A small helical binder on VapC: worked problems in swapping side chains

The surface to be covered is a greasy, shallow patch on the target, lined mostly by helices, with small glycines at one end and charged side chains at the other. The target is the tRNA(fMet)-specific endonuclease VapC from the Bacteroidota/Chlorobiota group, a member of a family best known as the toxin halves of toxin–antitoxin pairs. The binder is a minibinder of 68 residues. Every structure and every change in binding described here is computed; none has been measured.

Target sequence: MNRSLIDTDILSYFFKGIPSVGSGFQKYLKEYNQIEISIISVYEIRSGLFAKGALKQLAEFERFLLGCNVIPLSDQSVQISAEIYGKLKKEGQRLDDIDLLVAGIALENGFSLVTNNLKHFSRIPGLSVENWNS
Starting binder sequence: SPERQRRLEEFLRELKRLRNPSNAEIAELIVELGFEPRDFLPIFVELRQEGYSVDTLFDIQDEFLDRI

Predicted structure:
Amino acid sequence: MNRSLIDTDILSYFFKGIPSVGSGFQKYLKEYNQIEISIISVYEIRSGLFAKGALKQLAEFERFLLGCNVIPLSDQSVQISAEIYGKLKKEGQRLDDIDLLVAGIALENGFSLVTNNLKHFSRIPGLSVENWNS
Amino acid sequence: SPERQRRLEEFLRELKRLRNPSNAEIAELIVELGFEPRDFLPIFVELRQEGYSVDTLFDIQDEFLDRI
Repeated sequence: MNRSLIDTDILSYFFKGIPSVGSGFQKYLKEYNQIEISIISVYEIRSGLFAKGALKQLAEFERFLLGCNVIPLSDQSVQISAEIYGKLKKEGQRLDDIDLLVAGIALENGFSLVTNNLKHFSRIPGLSVENWNS
Repeated sequence: SPERQRRLEEFLRELKRLRNPSNAEIAELIVELGFEPRDFLPIFVELRQEGYSVDTLFDIQDEFLDRI
């Protein structure tokens, strides 16, 4: 399997104990030493936990992050995301800014994207997508 | 890595032989099998699949880190 960027929804399903997602992580970690998550997913999880006042869960998430490879948003990722935005807009299509930035990070680093939102990401040329929640 | 996968399989076999192990007993097994701190993510995933709560997994990690 390819090195992969793990999207926010997949991480959330893992913490909820969804068995098929856990099996996906098991299979992935047979081949690779770490999981890769984007700084965008870190933001989404942190902000959601802050909004709920879930301070214990926030501390647990921060400890989990120490075992992860957190992939930054670089200028090149932003360039790729902007080019996708322009292409989709010319075709009369839209994708959320968050999804565009995640896709840009995955493409810059040559990662497949693991997400439960295949419909949104399947429209991005050159991006391989998988869903471990099935 | 094949070596890490073999250790994880041995960990799971030994875990199943223990009857209702404490967090400290699980941590001792992790040390005994030669895992290092960087290996805790795959251990976390395996224990999660065995039904351990997230809170328990972090307690086991603390026990493991105290022993090394």

On the target, F14, F25, L29, I35 and F64 form the nonpolar heart of the patch. G17, P19 and G22 lie at the glycine end, while K56, E60 and R63 supply charge at the other. The binder's helix 3 crosses the middle: L41, F44 and V45 pack on the nonpolar residues, and E46, R48 and Q49 add hydrogen bonds. From helix 1, R4 reaches the target's backbone at L29, Y32 and N33. From helix 4, V54 meets F15, F58 packs on E60 and R63, Q61 hydrogen-bonds to R63, and D55 and D62 form salt bridges with K56 and R63. This starting design is the first reference. Each mutant is compared with the reference of the moment, which changes only when a mutant is predicted to bind better.

1. Problem: What happens when three contact residues shrink together, by V45G+Q49T in helix 3 and V54A in helix 4? Solution: The mutant is expected to be a much weaker binder, so the reference stays. In the reference, V45 packs on F14, F25, Q26 and L29, Q49 hydrogen-bonds to S23, Q26 and the backbone of P19, and V54 packs on F15. The mutant has no pose reliable enough to show what replaces these contacts. Lost side-chain bulk is a likely cause, though the three swaps cannot be separated.

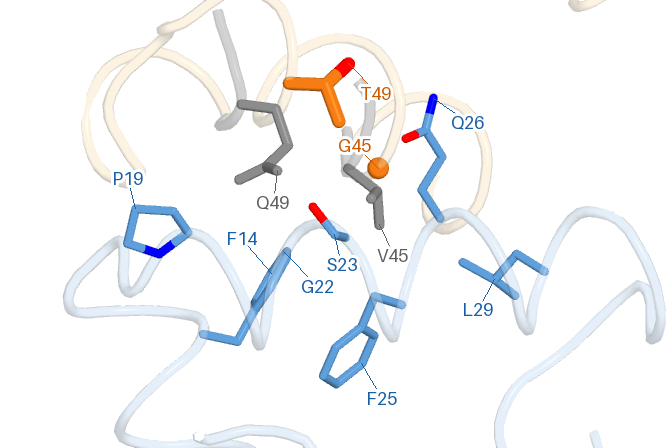
Close-up of V45G and Q49T, with the old side chains gray, the new ones orange and target residues F14, P19, G22, S23, F25, Q26 and L29 blue. These views use one predicted model apiece and draw its polar contacts as dashes; the text goes by what most predictions agree on, which may be fewer bonds.

2. Problem: Can the edges of the interface be rebuilt with R4E in helix 1 and V54Y+Q61E in helix 4? Solution: These swaps are predicted to be deleterious together, and the reference is kept. R4 hydrogen-bonds to the target's backbone at L29, Y32 and N33, V54 packs on F15, and Q61 hydrogen-bonds to R63. The mutant's own contacts cannot be read with confidence. One plausible reason is that a shorter, negative glutamate cannot take over the backbone links of the long, positive R4.

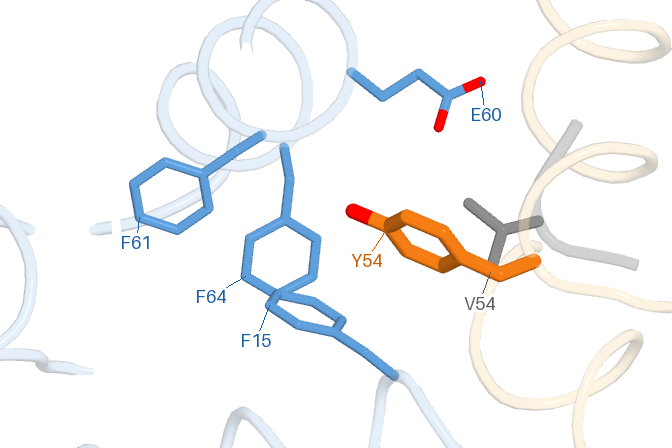
Close-up of V54Y beside target residues F15, E60, F61 and F64.

3. Problem: How does helix 3 take three swaps on its binding face, V45P+E46K+Q49R? Solution: Badly, by prediction: the mutant is expected to be a much weaker binder and is set aside. The reference has V45 in the nonpolar patch, E46 hydrogen-bonded to Q26, and Q49 linked to P19, S23 and Q26. No dependable placement exists for the new side chains. Proline tends to disrupt a helix, which probably hurts here, but the two swaps to positive residues may contribute too.

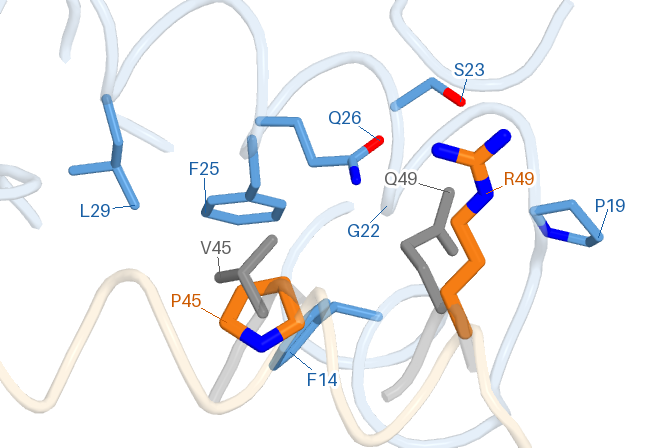
Close-up of V45P and Q49R, laid onto the earlier design's pose, near target residues F14, P19, G22, S23, F25, Q26 and L29.

4. Problem: What if the charged R48 of helix 3 becomes aromatic, and its neighbor but one changes sign, in R48F+E50K? Solution: The pair is predicted to be about neutral, and the reference does not change. R48 packs on F14 and hydrogen-bonds to the backbone of F15; F48 packs instead on G17, P19 and G22. Residue 50 has no steady contact before or after, and R4 loses its link to the backbone of L29. The new nonpolar packing perhaps offsets the lost hydrogen bonds.

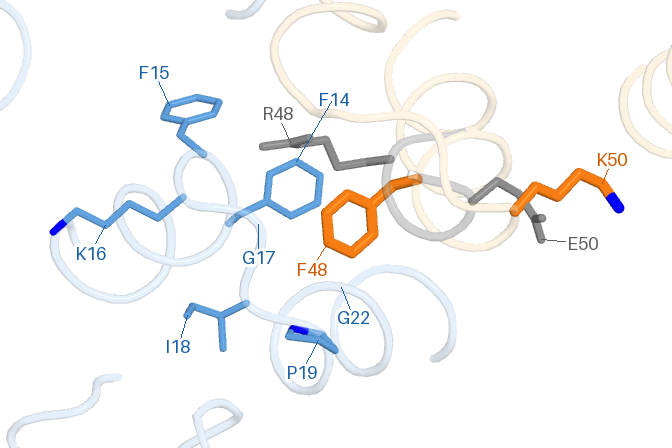
Close-up of R48F and E50K with target residues F14, F15, K16, G17, I18, P19 and G22.

5. Problem: Does more nonpolar bulk in helix 3, V45F+E46L, combine well with a charge in helix 4, F58D? Solution: The mutant is expected to be a far weaker binder, and the reference stands. It gives up the snug packing of V45 on F14, F25, Q26 and L29, the hydrogen bond from E46 to Q26, and the packing of F58 on E60 and R63. Its own pose is too uncertain to interpret. Placing D58 near the target's E60 brings like charges together, a probable part of the cost.

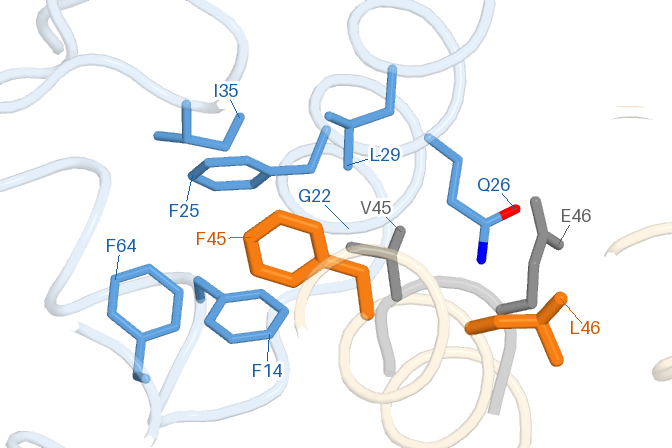
Close-up of V45F and E46L around target residues F14, G22, F25, Q26, L29, I35 and F64.

6. Problem: Are larger rings useful along helix 4, as in F58W+Q61Y? Solution: This mutant is predicted to be a weaker binder than the reference, which is retained. W58 keeps the contacts of F58 with E60 and R63 and adds F64. Y61, however, only grazes R63, where Q61 had a hydrogen bond. The lost polar link may outweigh the extra packing, although the pair does not prove it.

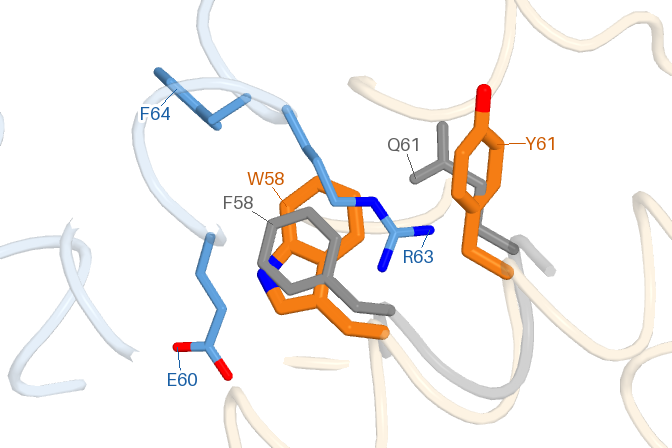
Close-up of F58W and Q61Y with target residues E60, R63 and F64.

7. Problem: What do three more polar or reshaped side chains do, with S1N in the leading loop, R48K in helix 3 and F58H in helix 4? Solution: Together they are predicted to be strongly deleterious, and nothing is carried forward. S1 makes only a glancing contact with K30, so the larger stakes lie with R48, at F14 and the backbone of F15, and with F58, at E60 and R63. The new contacts are not confidently modelled. Histidine is smaller and more polar than phenylalanine, which may weaken the packing at 58.

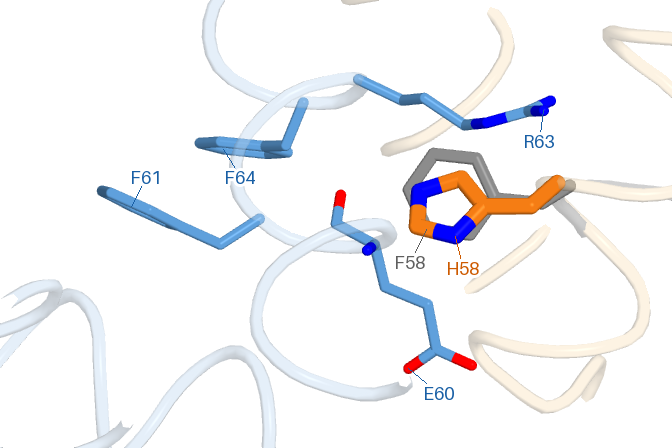
Close-up of F58H near target residues E60, F61, R63 and F64.

8. Problem: Can the nonpolar core of helix 3 be trimmed and reshaped by L41A+F44M? Solution: The expected result is a weaker binder, leaving the reference in place. L41 packs on L29, I35 and F64, and F44 packs on F14. How the replacements sit is unclear. Alanine fills much less space than leucine, so a partly empty nonpolar contact is a reasonable guess, with the share due to F44M unknown.

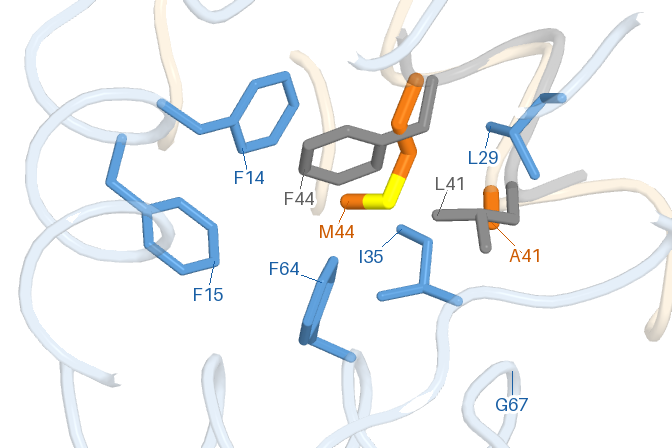
Close-up of L41A and F44M beside target residues F14, F15, L29, I35, F64 and G67.

9. Problem: What becomes of the glycine end of the patch when helix 3 carries R48P+Q49G? Solution: The mutant is predicted to bind far worse, and the reference is unchanged. R48 reaches F14 and the backbone of F15; Q49 packs on G22 and Q26 and hydrogen-bonds to S23, Q26 and the backbone of P19. The model offers no trustworthy view of the altered site. Proline and glycine both suit helices poorly, so a disturbed helix 3 is the likely trouble.

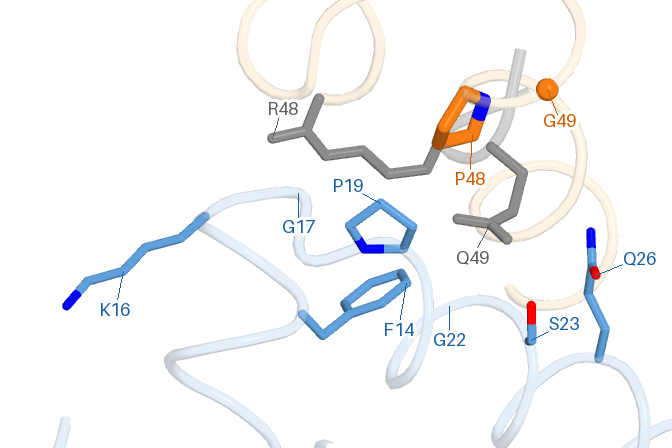
Close-up of R48P and Q49G with target residues F14, K16, G17, P19, G22, S23 and Q26.

10. Problem: Can a bigger ring in helix 3, L41F, go with a smaller residue in helix 4, F58A? Solution: The combination is predicted to be deleterious, so the reference remains. L41 covers L29, I35 and F64, while F58 covers E60 and R63. The mutant's contacts are not resolved with confidence. Alanine removes the whole ring at 58, which probably costs packing; whether F41 is tolerated cannot be told from this pair.

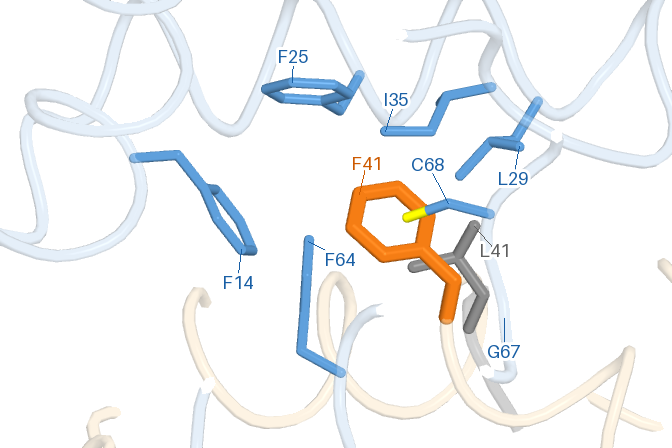
Close-up of L41F among target residues F14, F25, L29, I35, F64, G67 and C68.

11. Problem: Do gentler, like-for-like swaps fare well, with V45I in helix 3 and D55E+F58L in helix 4? Solution: Even these are expected to give a weaker binder, and the reference holds. V45 packs on F14, F25, Q26 and L29; D55 forms a salt bridge with K56 while sitting near the like-charged E60; F58 packs on E60 and R63. No firm pose shows how the new residues adapt. Leucine is nonpolar but lacks the ring of F58, a possible loss, yet any of the three could be responsible.

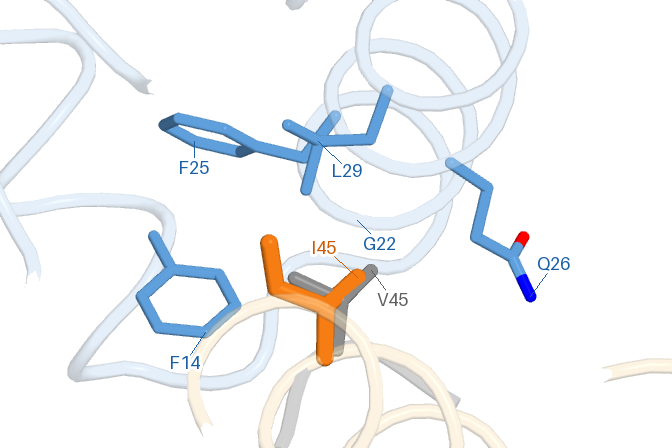
Close-up of V45I with target residues F14, G22, F25, Q26 and L29.

12. Problem: What follows from N23P in helix 2, away from the target, together with D62Y in helix 4? Solution: The mutant is expected to be a stronger binder and becomes the new reference, carrying P23 and Y62. Residue 23 has no steady target contact in either form. At 62, a salt bridge with R63 gives way to packing on R63, perhaps because a broad aromatic ring can lie against the long arginine. L41 also gains G67, while Q49 loses Q26. The contacts alone do not show why the balance is favorable.

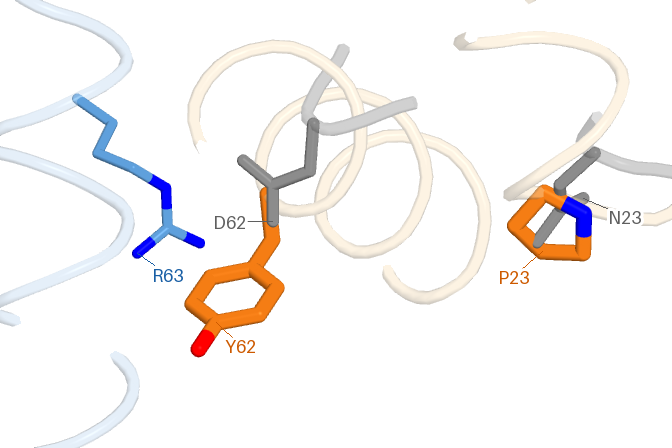
Close-up of D62Y and N23P, with target residue R63.

13. Problem: Can the new reference accept S1N in the loop and V54P+Q61R in helix 4? Solution: The prediction is strongly deleterious, and P23 and Y62 stay as the only changes. S1 and V54 now touch the target only lightly, at K30 and N33 and at F15. Q61 does more, packing on R63 and hydrogen-bonding to its backbone. The mutant's arrangement is not reliably modelled. R61 would place positive charge near the target's R63, so repulsion is one likely cost.

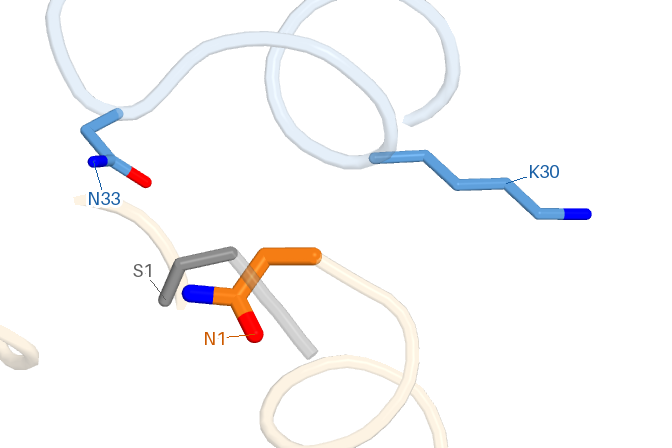
Close-up of S1N with target residues K30 and N33.

14. Problem: How does R48F behave in this reference when it arrives with Q5N in helix 1? Solution: The pair is predicted to be beneficial, and N5 and F48 join the reference. N5 hydrogen-bonds to the backbone of K30, which Q5 only brushed. R48's link to the backbone of F15 is replaced by packing on F14, G17, I18, P19 and G22. Q49 regains Q26, while R4 loses the backbone of N33. Wider nonpolar contact by F48 is a likely help, but the gain belongs to the pair.

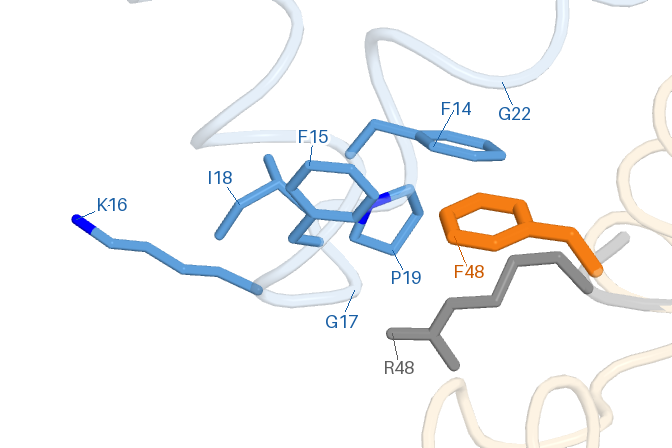
Close-up of R48F with target residues F14, F15, K16, G17, I18, P19 and G22.

15. Problem: Can the recent aromatic positions turn polar, F48H+Y62K, while Q49M makes helix 3 greasier? Solution: This mutant is expected to be a weaker binder, and F48, Q49 and Y62 are kept. H48 packs only on G17, a small remnant of what F48 covers. M49 lightly touches G22, S23 and Q26, without the hydrogen bond of Q49 to Q26. K62 still packs on R63, and L41 and F58 lose contacts with G67 and F64. The more polar histidine probably suits the nonpolar surface less well.

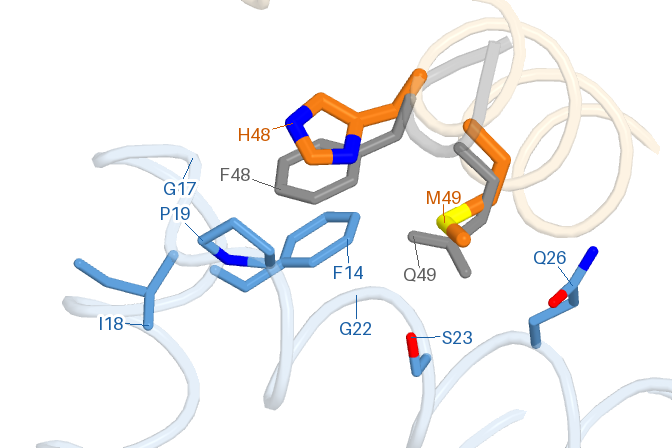
Close-up of F48H and Q49M with target residues F14, G17, I18, P19, G22, S23 and Q26.

16. Problem: What does Q49M do beside an intact F48, with L33F in helix 2 and I43V in helix 3? Solution: The trio is predicted to be beneficial, and F33, V43 and M49 enter the reference. Residues 33 and 43 have no steady contact with the target before or after. M49 packs on G22, S23 and Q26, whereas Q49 packed on G22 and Q26 and hydrogen-bonded to Q26; F48 lets go of P19. Methionine's long nonpolar chain may fit beside F48, but the contacts cannot divide the gain among three swaps.

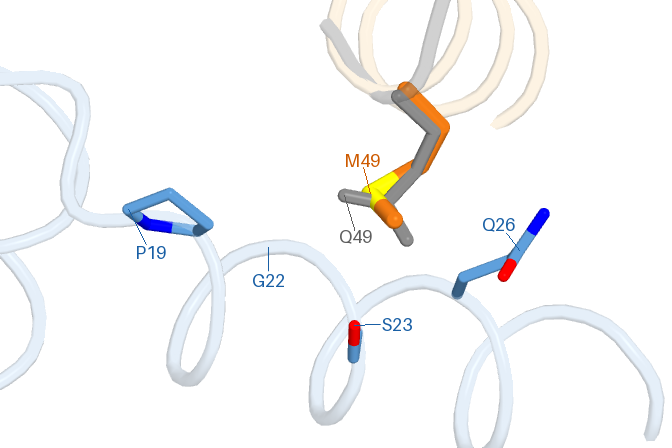
Close-up of Q49M with target residues P19, G22, S23 and Q26.

17. Problem: Can the start of helix 3 change all at once, through P37A+L41T+P42A? Solution: The mutant is expected to be a stronger binder still, and all three swaps are carried forward. A37 gains a faint touch on L66 and G67, and A42 keeps only a light one on L29. T41 gives up L29 but still packs on I35 and F64, and hydrogen-bonds to the backbone of G67. R4 regains the backbone of Y32 and N33, while Q61 loses that of R63. Threonine's mix of polar and nonpolar character plausibly suits this spot, though the credit is shared.

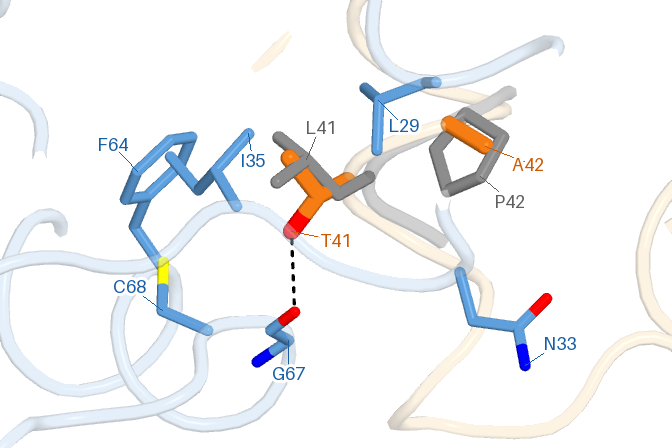
Close-up of L41T and P42A with target residues L29, N33, I35, F64, G67 and C68.

The last reference is the overall best, predicted to be a far stronger binder than the starting design. It combines Q5N, N23P, L33F, P37A, L41T, P42A, I43V, R48F, Q49M and D62Y.

Final binder sequence: SPERNRRLEEFLRELKRLRNPSPAEIAELIVEFGFEARDFTAVFVELFMEGYSVDTLFDIQYEFLDRI

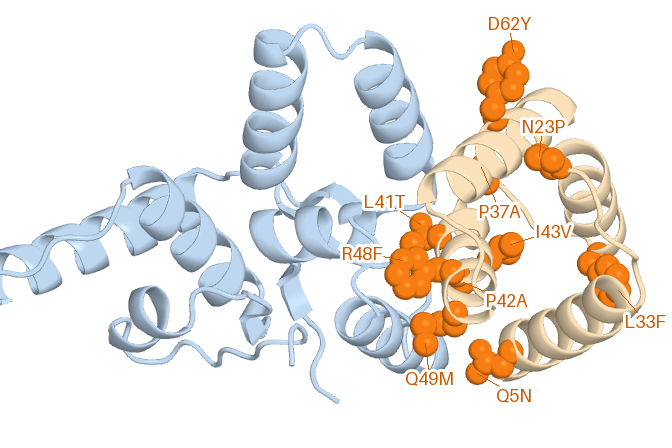
The whole final complex, with the target pale blue, the binder pale orange and the side chains that differ from the start shown as orange spheres.

What this target wants from a binder, as far as the predictions favor anything, is a nonpolar helix 3 across the patch, held by polar links at its edges. V45 is the central packing residue, against F14, F25, Q26 and L29. Glycine, proline, phenylalanine and isoleucine there all appear only in weaker mutants, always with other swaps, so keeping valine is the cautious choice. F44 packs on F14 and F64 and is also best left alone.

At 48, the predictions lean toward phenylalanine over the glycine end of the patch: neutral in one pair, beneficial in another. Lysine, proline and histidine occur only in weaker mutants. At 49, methionine succeeds beside F48 but not in the company of F48H+Y62K, so its value depends on its neighbors. At 41, threonine can pack and reach the backbone of G67; alanine and phenylalanine come only in losing pairs.

The polar links deserve care. R4 should stay long and positive to reach the backbone of L29, Y32 and N33, and N5 adds the backbone of K30. E46 bonds to Q26, and neither lysine nor leucine appears there in a successful mutant. Q61 is best kept, since glutamate, tyrosine and arginine all feature in weaker mutants.

On helix 4, F58 is favored over every replacement tried, and V54 over alanine, tyrosine and proline, though none was tested alone. Y62 packs well on R63. Above all, avoid negative charge facing E60, positive charge crowding R63, and proline or glycine within the binding stretch of helix 3. Proline is not harmful everywhere: P23, away from the interface, is part of the best design.